The target is a flavin reductase family protein from Salinibacter.

Target sequence: MPTGPSIAGEDLRSVMQRVPSPVTVVTAAGRSEARGATIGSLTSVSLDPPLVSFNVEKDSQMHAVLAAASHFAVHLLSDRQSELCQHFAVPDQSGPDQLAAVTYHTDTHGTLILKAAPAVLQCHWHEAFAAGDHDIVVGRVTQLEGRDEARPLLYYDQDYRSVSAPADSHPTG

Starting minibinder sequence: GLEELLDFLAAETAEALSSEEAMEYNSQFRREARDEEELRELIAAIGDPGAVRRLMEAVDRFVAAEAARQ

Predicted starting complex, target first:
Amino acid sequence: MPTGPSIAGEDLRSVMQRVPSPVTVVTAAGRSEARGATIGSLTSVSLDPPLVSFNVEKDSQMHAVLAAASHFAVHLLSDRQSELCQHFAVPDQSGPDQLAAVTYHTDTHGTLILKAAPAVLQCHWHEAFAAGDHDIVVGRVTQLEGRDEARPLLYYDQDYRSVSAPADSHPTG
Amino acid sequence: GLEELLDFLAAETAEALSSEEAMEYNSQFRREARDEEELRELIAAIGDPGAVRRLMEAVDRFVAAEAARQ
Repeated sequence: MPTGPSIAGEDLRSVMQRVPSPVTVVTAAGRSEARGATIGSLTSVSLDPPLVSFNVEKDSQMHAVLAAASHFAVHLLSDRQSELCQHFAVPDQSGPDQLAAVTYHTDTHGTLILKAAPAVLQCHWHEAFAAGDHDIVVGRVTQLEGRDEARPLLYYDQDYRSVSAPADSHPTG
Repeated sequence: GLEELLDFLAAETAEALSSEEAMEYNSQFRREARDEEELRELIAAIGDPGAVRRLMEAVDRFVAAEAARQ
């Protein structure tokens, strides 16, 4: 890989604000703590096997929980749920305090499934890759729950957004 | 079986090592171990004797518990 000048992380952040990203909440249960975290990096990785990935900061409470977990759940949020997104993005909140304010059930593997979420990907931990200040965590999707009709919550230009009409702009005469 | 042992071991590696190390080793174990013997070989290669001892004991406990159920 050629060596050349590097850019400042703040400049990258500024440009990436123009890239819309999905908003999810990932939950997991470690040995001493269960918690969720708002994650904006969900990606479809493979259909066979069915894999998704997301990025988690190495210096985060969620990273520690995921390192101890063998299962986790990815919750797709609707465009009516920006408050839920903000709730799981609050820094320095303990897992018990965070979870006391929401309704959930526990699946057969001990993973917390938020009742409010319109769609849930229940995952078995597959692999992780170190990448700078984050790990890329890959999960194999073992169960799908919820409805596909909800409009998704997006983050774009420092604000929460919804989707609108398809981009197909053929004139109707 | 091996998948259940690996799931059990994930919490133990997080107790024995930093979360960054645990994430890396647990990923390696799932990628490379095809049976218990290979898993033990991977554990033995960890450069922290305390972590090795802790994880080997955890494997021993899991295996003993599985044998008792048969």

Every structure and outcome here reflects a computational prediction, not a laboratory measurement.

## Trial 1: A10→P

Binder A10, in helix 1, only grazed target A67, A68 and A69. Relative to the incumbent, the best design so far, A10→P made a much poorer predicted binder. No reliable pose emerged. Proline lacks a backbone NH and may have strained this version of the helix.

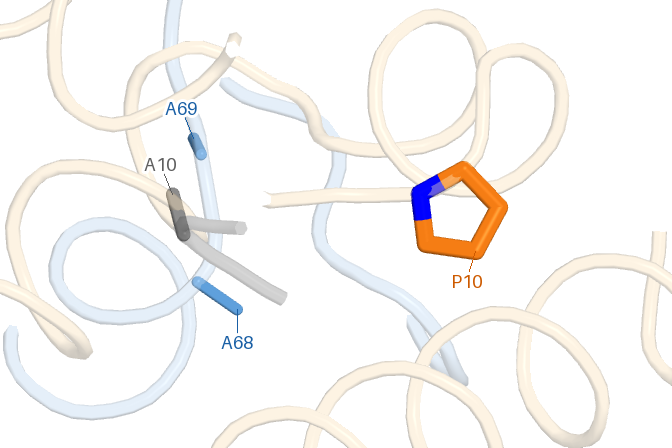
A10→P overlaid on the incumbent's pose near target A68 and A69, with the old side chain gray, the new one orange and target residues blue. Only one of the repeated predictions is pictured each time, with dashes for its possible hydrogen bonds; the description keeps to bonds found in a majority of the models.

## Trial 2: A14→V, E15→S, R30→F

Binder A14 rested on target A68, E15 on target R31, and R30 on target W125. Versus the incumbent, this variant was predicted to be far weaker. Its placement was uncertain, and the three substitutions could not be judged separately.

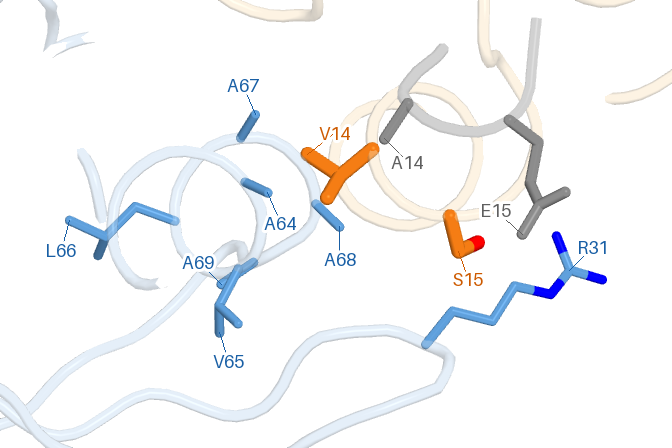
A14→V and E15→S overlaid on the incumbent's pose near target R31 and A68.

## Trial 3: A14→S, E20→P, S27→T

Binder A14 touched target A68, and E20 formed a salt bridge with target K58. Binder S27 lay against target W125 and E127 and hydrogen-bonded to the A128 backbone. The variant seemed, in the prediction, to bind much less strongly. It had no dependable pose, and any of the substitutions could have been responsible.

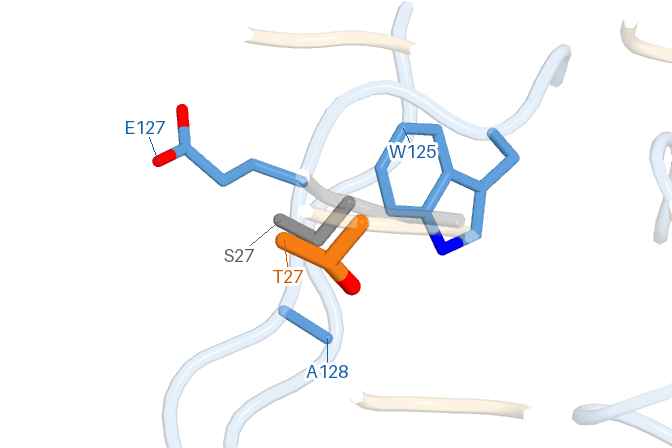
S27→T beside target W125, E127 and A128.

## Trial 4: S19→Q

Binder S19, in helix 2, hydrogen-bonded to target H63 and touched A64. The S19→Q variant was computed to be a far worse binder than the incumbent. It could not be placed reliably. Glutamine can also form hydrogen bonds, but may have been too long to fit against the target helix.

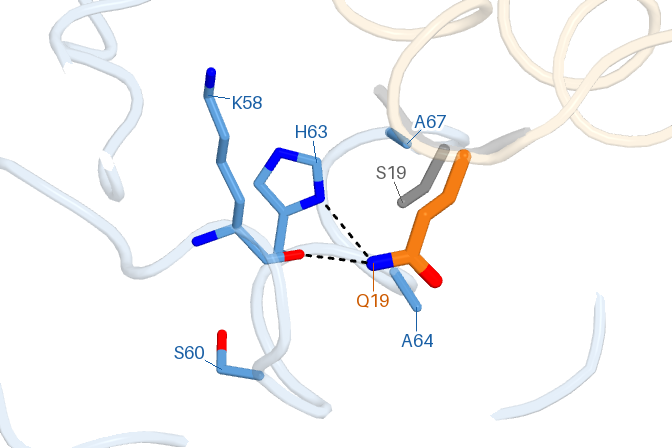
S19→Q beside target H63, A64 and A67.

## Trial 5: S19→Q, E20→K, R31→S

Binder S19 contacted target H63 and A64, while binder E20 and R31 formed salt bridges with target K58 and E127, respectively. For predicted binding, the combination was strongly detrimental. No clear pose resulted. S19→Q had been very costly alone, so the effect of disrupting the charge pairs remained unknown.

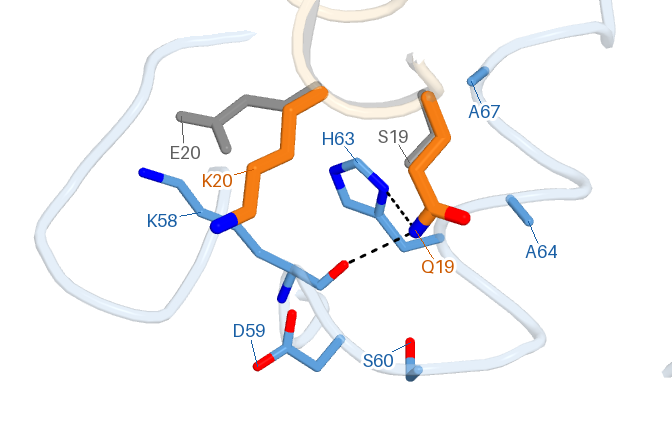
S19→Q and E20→K near target K58, H63 and A64.

## Trial 6: E3→Q

Binder E3, in helix 1, lay against target H124 and formed a salt bridge with R140. E3→Q made a poorer predicted binder than the incumbent. Q3 kept the H124 contact but lost the bridge, while binder D7 gained a backbone hydrogen bond with target S70. Glutamine nearly matches glutamate in shape, so the missing charge was the likely cause.

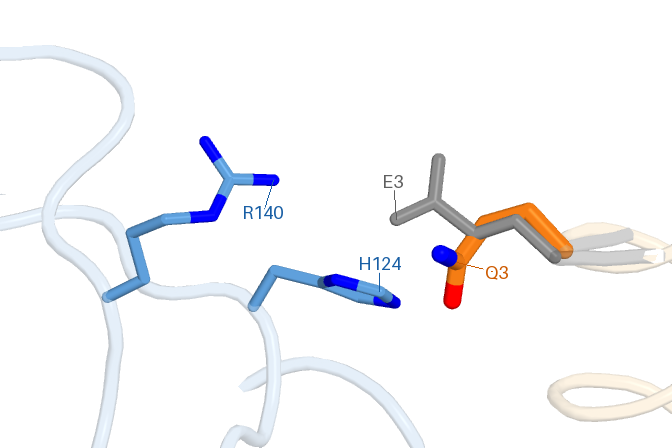
E3→Q beside target H124 and R140.

## Trial 7: S27→F

Binder S27, in helix 2, touched target W125 and E127 and hydrogen-bonded to the A128 backbone. Versus the incumbent, the S27→F variant was predicted to be much weaker. Its position on the target was unresolved. Phenylalanine lacks serine's hydroxyl and was probably too bulky to sit against this strand.

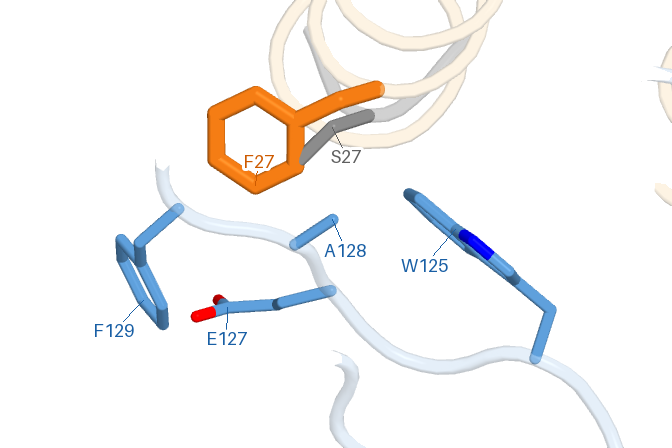
S27→F beside target W125, E127 and A128.

## Trial 8: S19→L

Binder S19 met the target helix at H63 and A64. The modelled S19→L variant seemed to bind far less strongly than the incumbent. It yielded no trustworthy pose. Polar glutamine and nonpolar leucine had now fared alike, suggesting a limit on size.

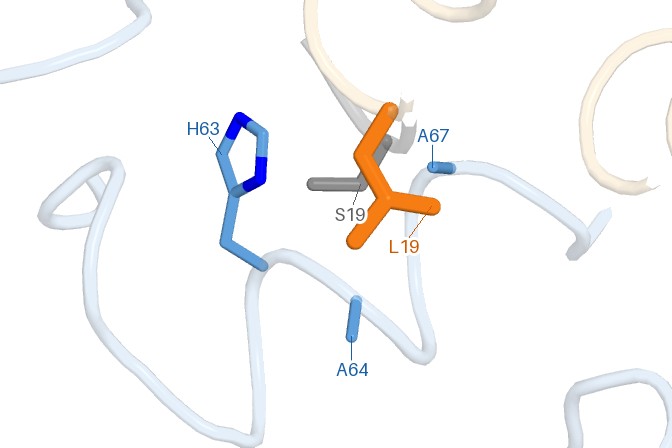
S19→L beside target H63, A64 and A67.

## Trial 9: S19→P

The substitution again replaced the binder serine that hydrogen-bonded to target H63 and touched A64. The S19→P variant was computed to be a better binder and became the incumbent. P19 kept the A64 contact without the hydrogen bond, which was evidently dispensable. Proline is compact and often suits the first turn of a helix, so it may have steadied helix 2 without crowding the target.

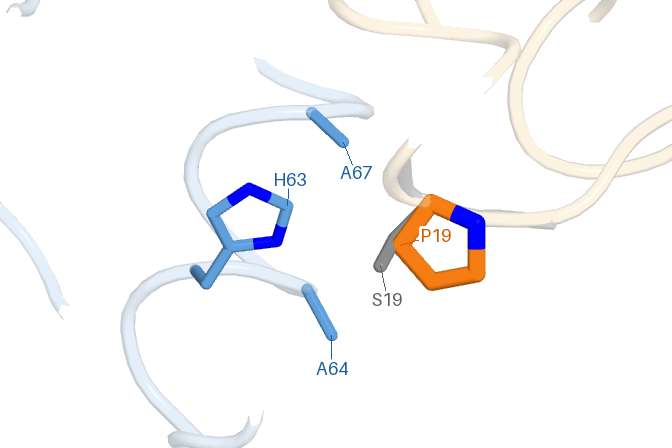
S19→P beside target H63, A64 and A67.

## Trial 10: T13→L

Binder T13, in helix 1, had no consistent contact with the target. For predicted binding, T13→L was beneficial, and it was carried forward with P19. L13 also made no lasting contact, but binder D7 gained a backbone hydrogen bond with target S70, and binder A11 lost contact with target R31. Leucine favors helices more than threonine does, so the benefit may have been indirect.

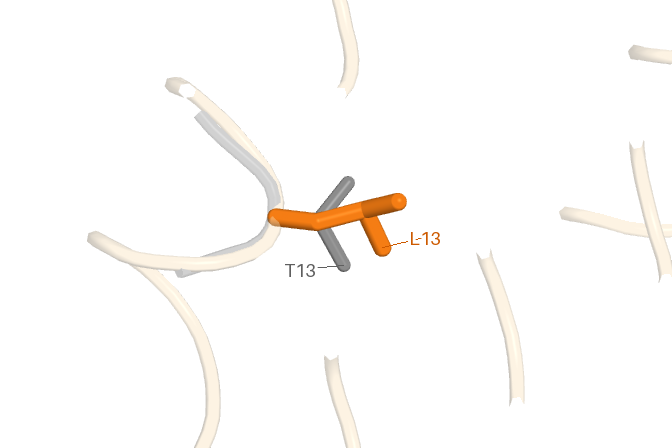
T13→L, with no target residue close enough to show.

## Trial 11: E20→G

In this incumbent, binder E20 lay against target K58 without a salt bridge. E20→G made a roughly equivalent predicted binder and was not kept. G20 lost the K58 contact and merely brushed target H63, suggesting that the glutamate had contributed little here.

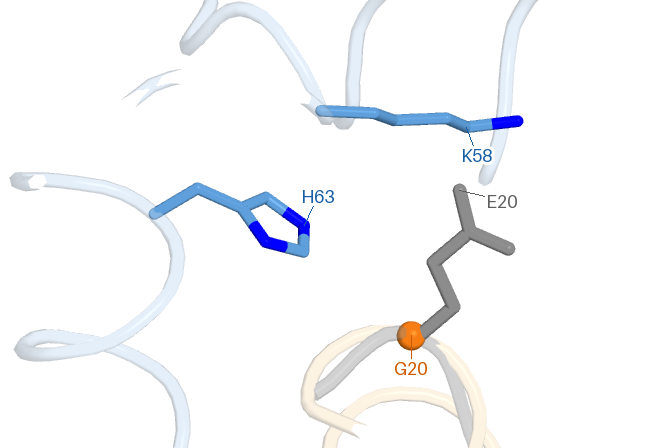
E20→G near target K58 and H63.

## Trial 12: F8→Y

Binder F8, in helix 1, made no sustained contact with the target. The F8→Y variant was predicted to be about as good a binder as the incumbent, which stayed. Y8 made no such contact either, so its added hydroxyl presumably found no target partner.

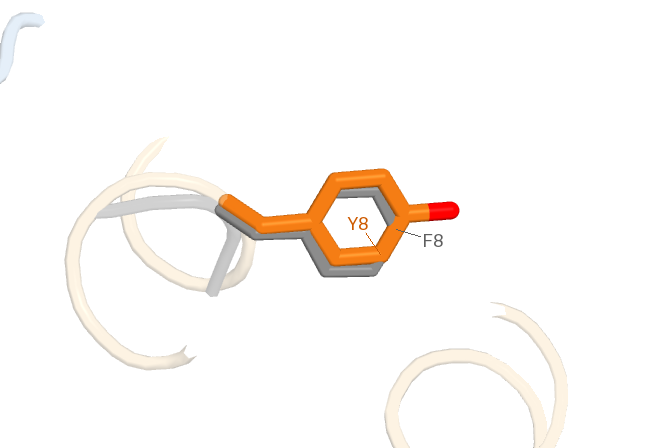
F8→Y, with no target residue near enough to draw.

## Trial 13: A10→P, A44→S, R54→F

Binder A10 skimmed target A67 through S70, while A44 in helix 3 and R54 in helix 4 had no regular target contacts. In the prediction, this variant seemed to bind more strongly, and it became the incumbent with all three substitutions. P10 nestled against target A68 and A69, and binder A11 gained a backbone-to-backbone hydrogen bond with A68. S44 and F54 stayed off the interface.

The proline ring plausibly suited these small nonpolar residues, but no substitution could be credited alone. A10→P had been very costly in trial 1, so its effect apparently depended on P19, L13 or its two companions here.

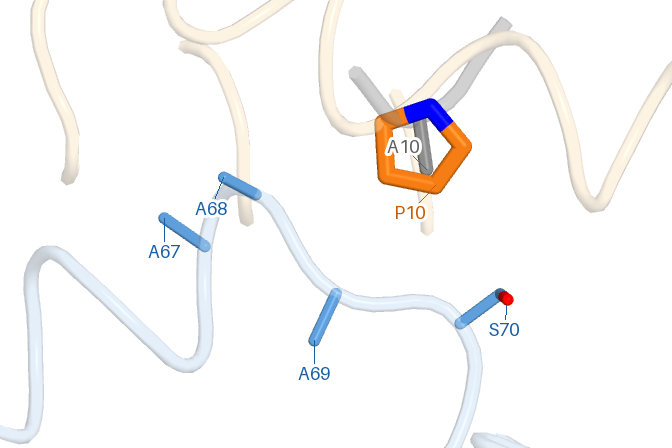
A10→P beside target A67, A68, A69 and S70.

## Trial 14: E3→Q, D7→A, M23→Q

Binder E3 touched target H124, and D7 contacted S70 and hydrogen-bonded to H124. Binder M23 lay across target H63, L66, A67 and W125. The variant was computed to be a far worse binder than the incumbent. No convincing pose was found. Losing the D7 hydrogen bond or putting a polar amide on a largely hydrophobic patch could have added to the cost seen earlier for E3→Q.

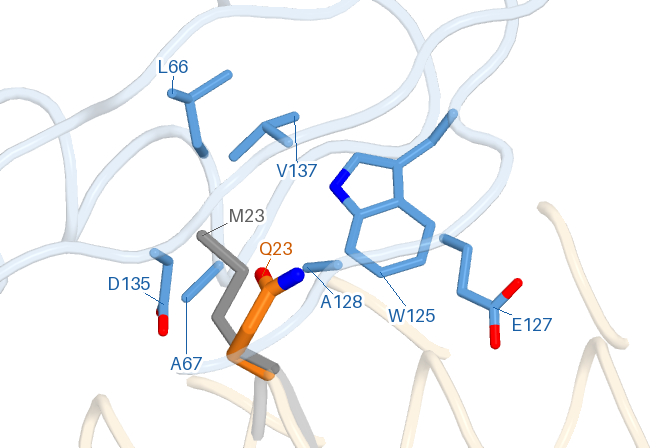
M23→Q overlaid on the incumbent's pose near target L66, A67 and W125.

## Trial 15: D7→Q, E20→D, M23→V

Binder D7 engaged target S70 and H124, E20 was again bridged to target K58, and M23 covered the patch around target L66 and W125. For predicted binding, the set was severely detrimental. The pose was indeterminate. Since position 20 had earlier tolerated glycine, suspicion fell on the longer Q7 or the short, branched V23, though neither was tested alone.

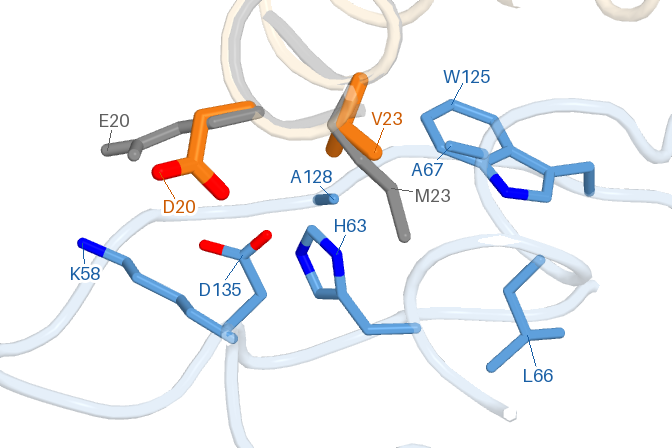
M23→V and E20→D overlaid on the incumbent's pose near target K58, L66 and W125.

## Trial 16: G50→D

Binder G50, in helix 4, had no persistent target contact. G50→D made an essentially equivalent predicted binder and was not adopted. D50 also stayed clear of the target, which probably explained the lack of effect.

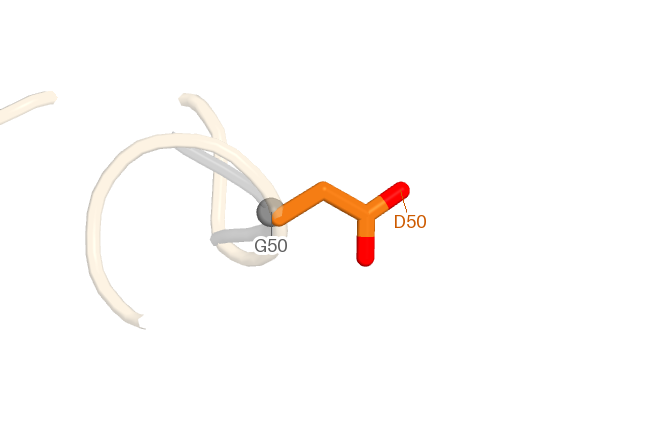
G50→D, with no target residue within drawing range.

## What the predictions favor

The best design came from trial 13 and carried A10→P, T13→L, S19→P, A44→S and R54→F. It was predicted to bind far better than the start, with a well-defined interface.

Final sequence: GLEELLDFLPAELAEALSPEEAMEYNSQFRREARDEEELRELISAIGDPGAVRFLMEAVDRFVAAEAARQ

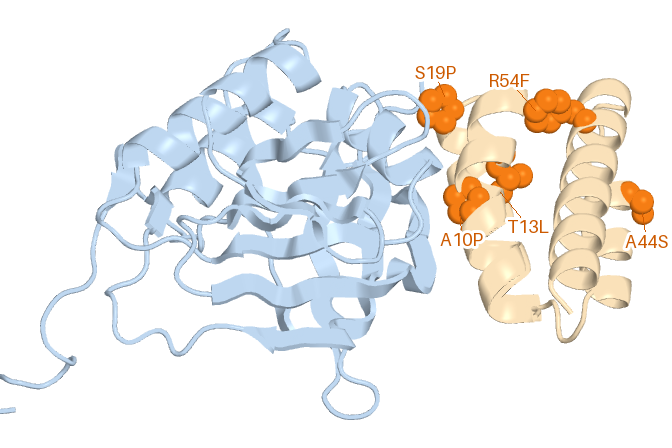
The final complex, with the target pale blue, the binder pale orange and the substituted side chains as orange spheres.

Binder helices 1 and 2 carried the interface. Along target A64 to A69, the predictions favor compact binder residues: P19, A14 and, only in the later background, P10. They also favor a helix-forming leucine at binder position 13, outside the interface.

At the target strands, they favor a small hydrogen-bonding serine at binder position 27 and glutamate over glutamine at position 3, although the final model lacked its bridge to target R140. Binder M23 supplied a long nonpolar side chain to target L66, A67 and W125, and D7 hydrogen-bonded to H124. Both appear worth keeping, though they were only changed in combination.

Binder N26 and R30 also lay against target W125. Acidic binder E12 and E15 paired with target R31, and basic binder R31 with target E127, but none of these was tested individually. Binder positions 8, 20 and 50 each tolerated a substitution. The predictions argue most clearly against long or bulky side chains at binder positions 19 and 27.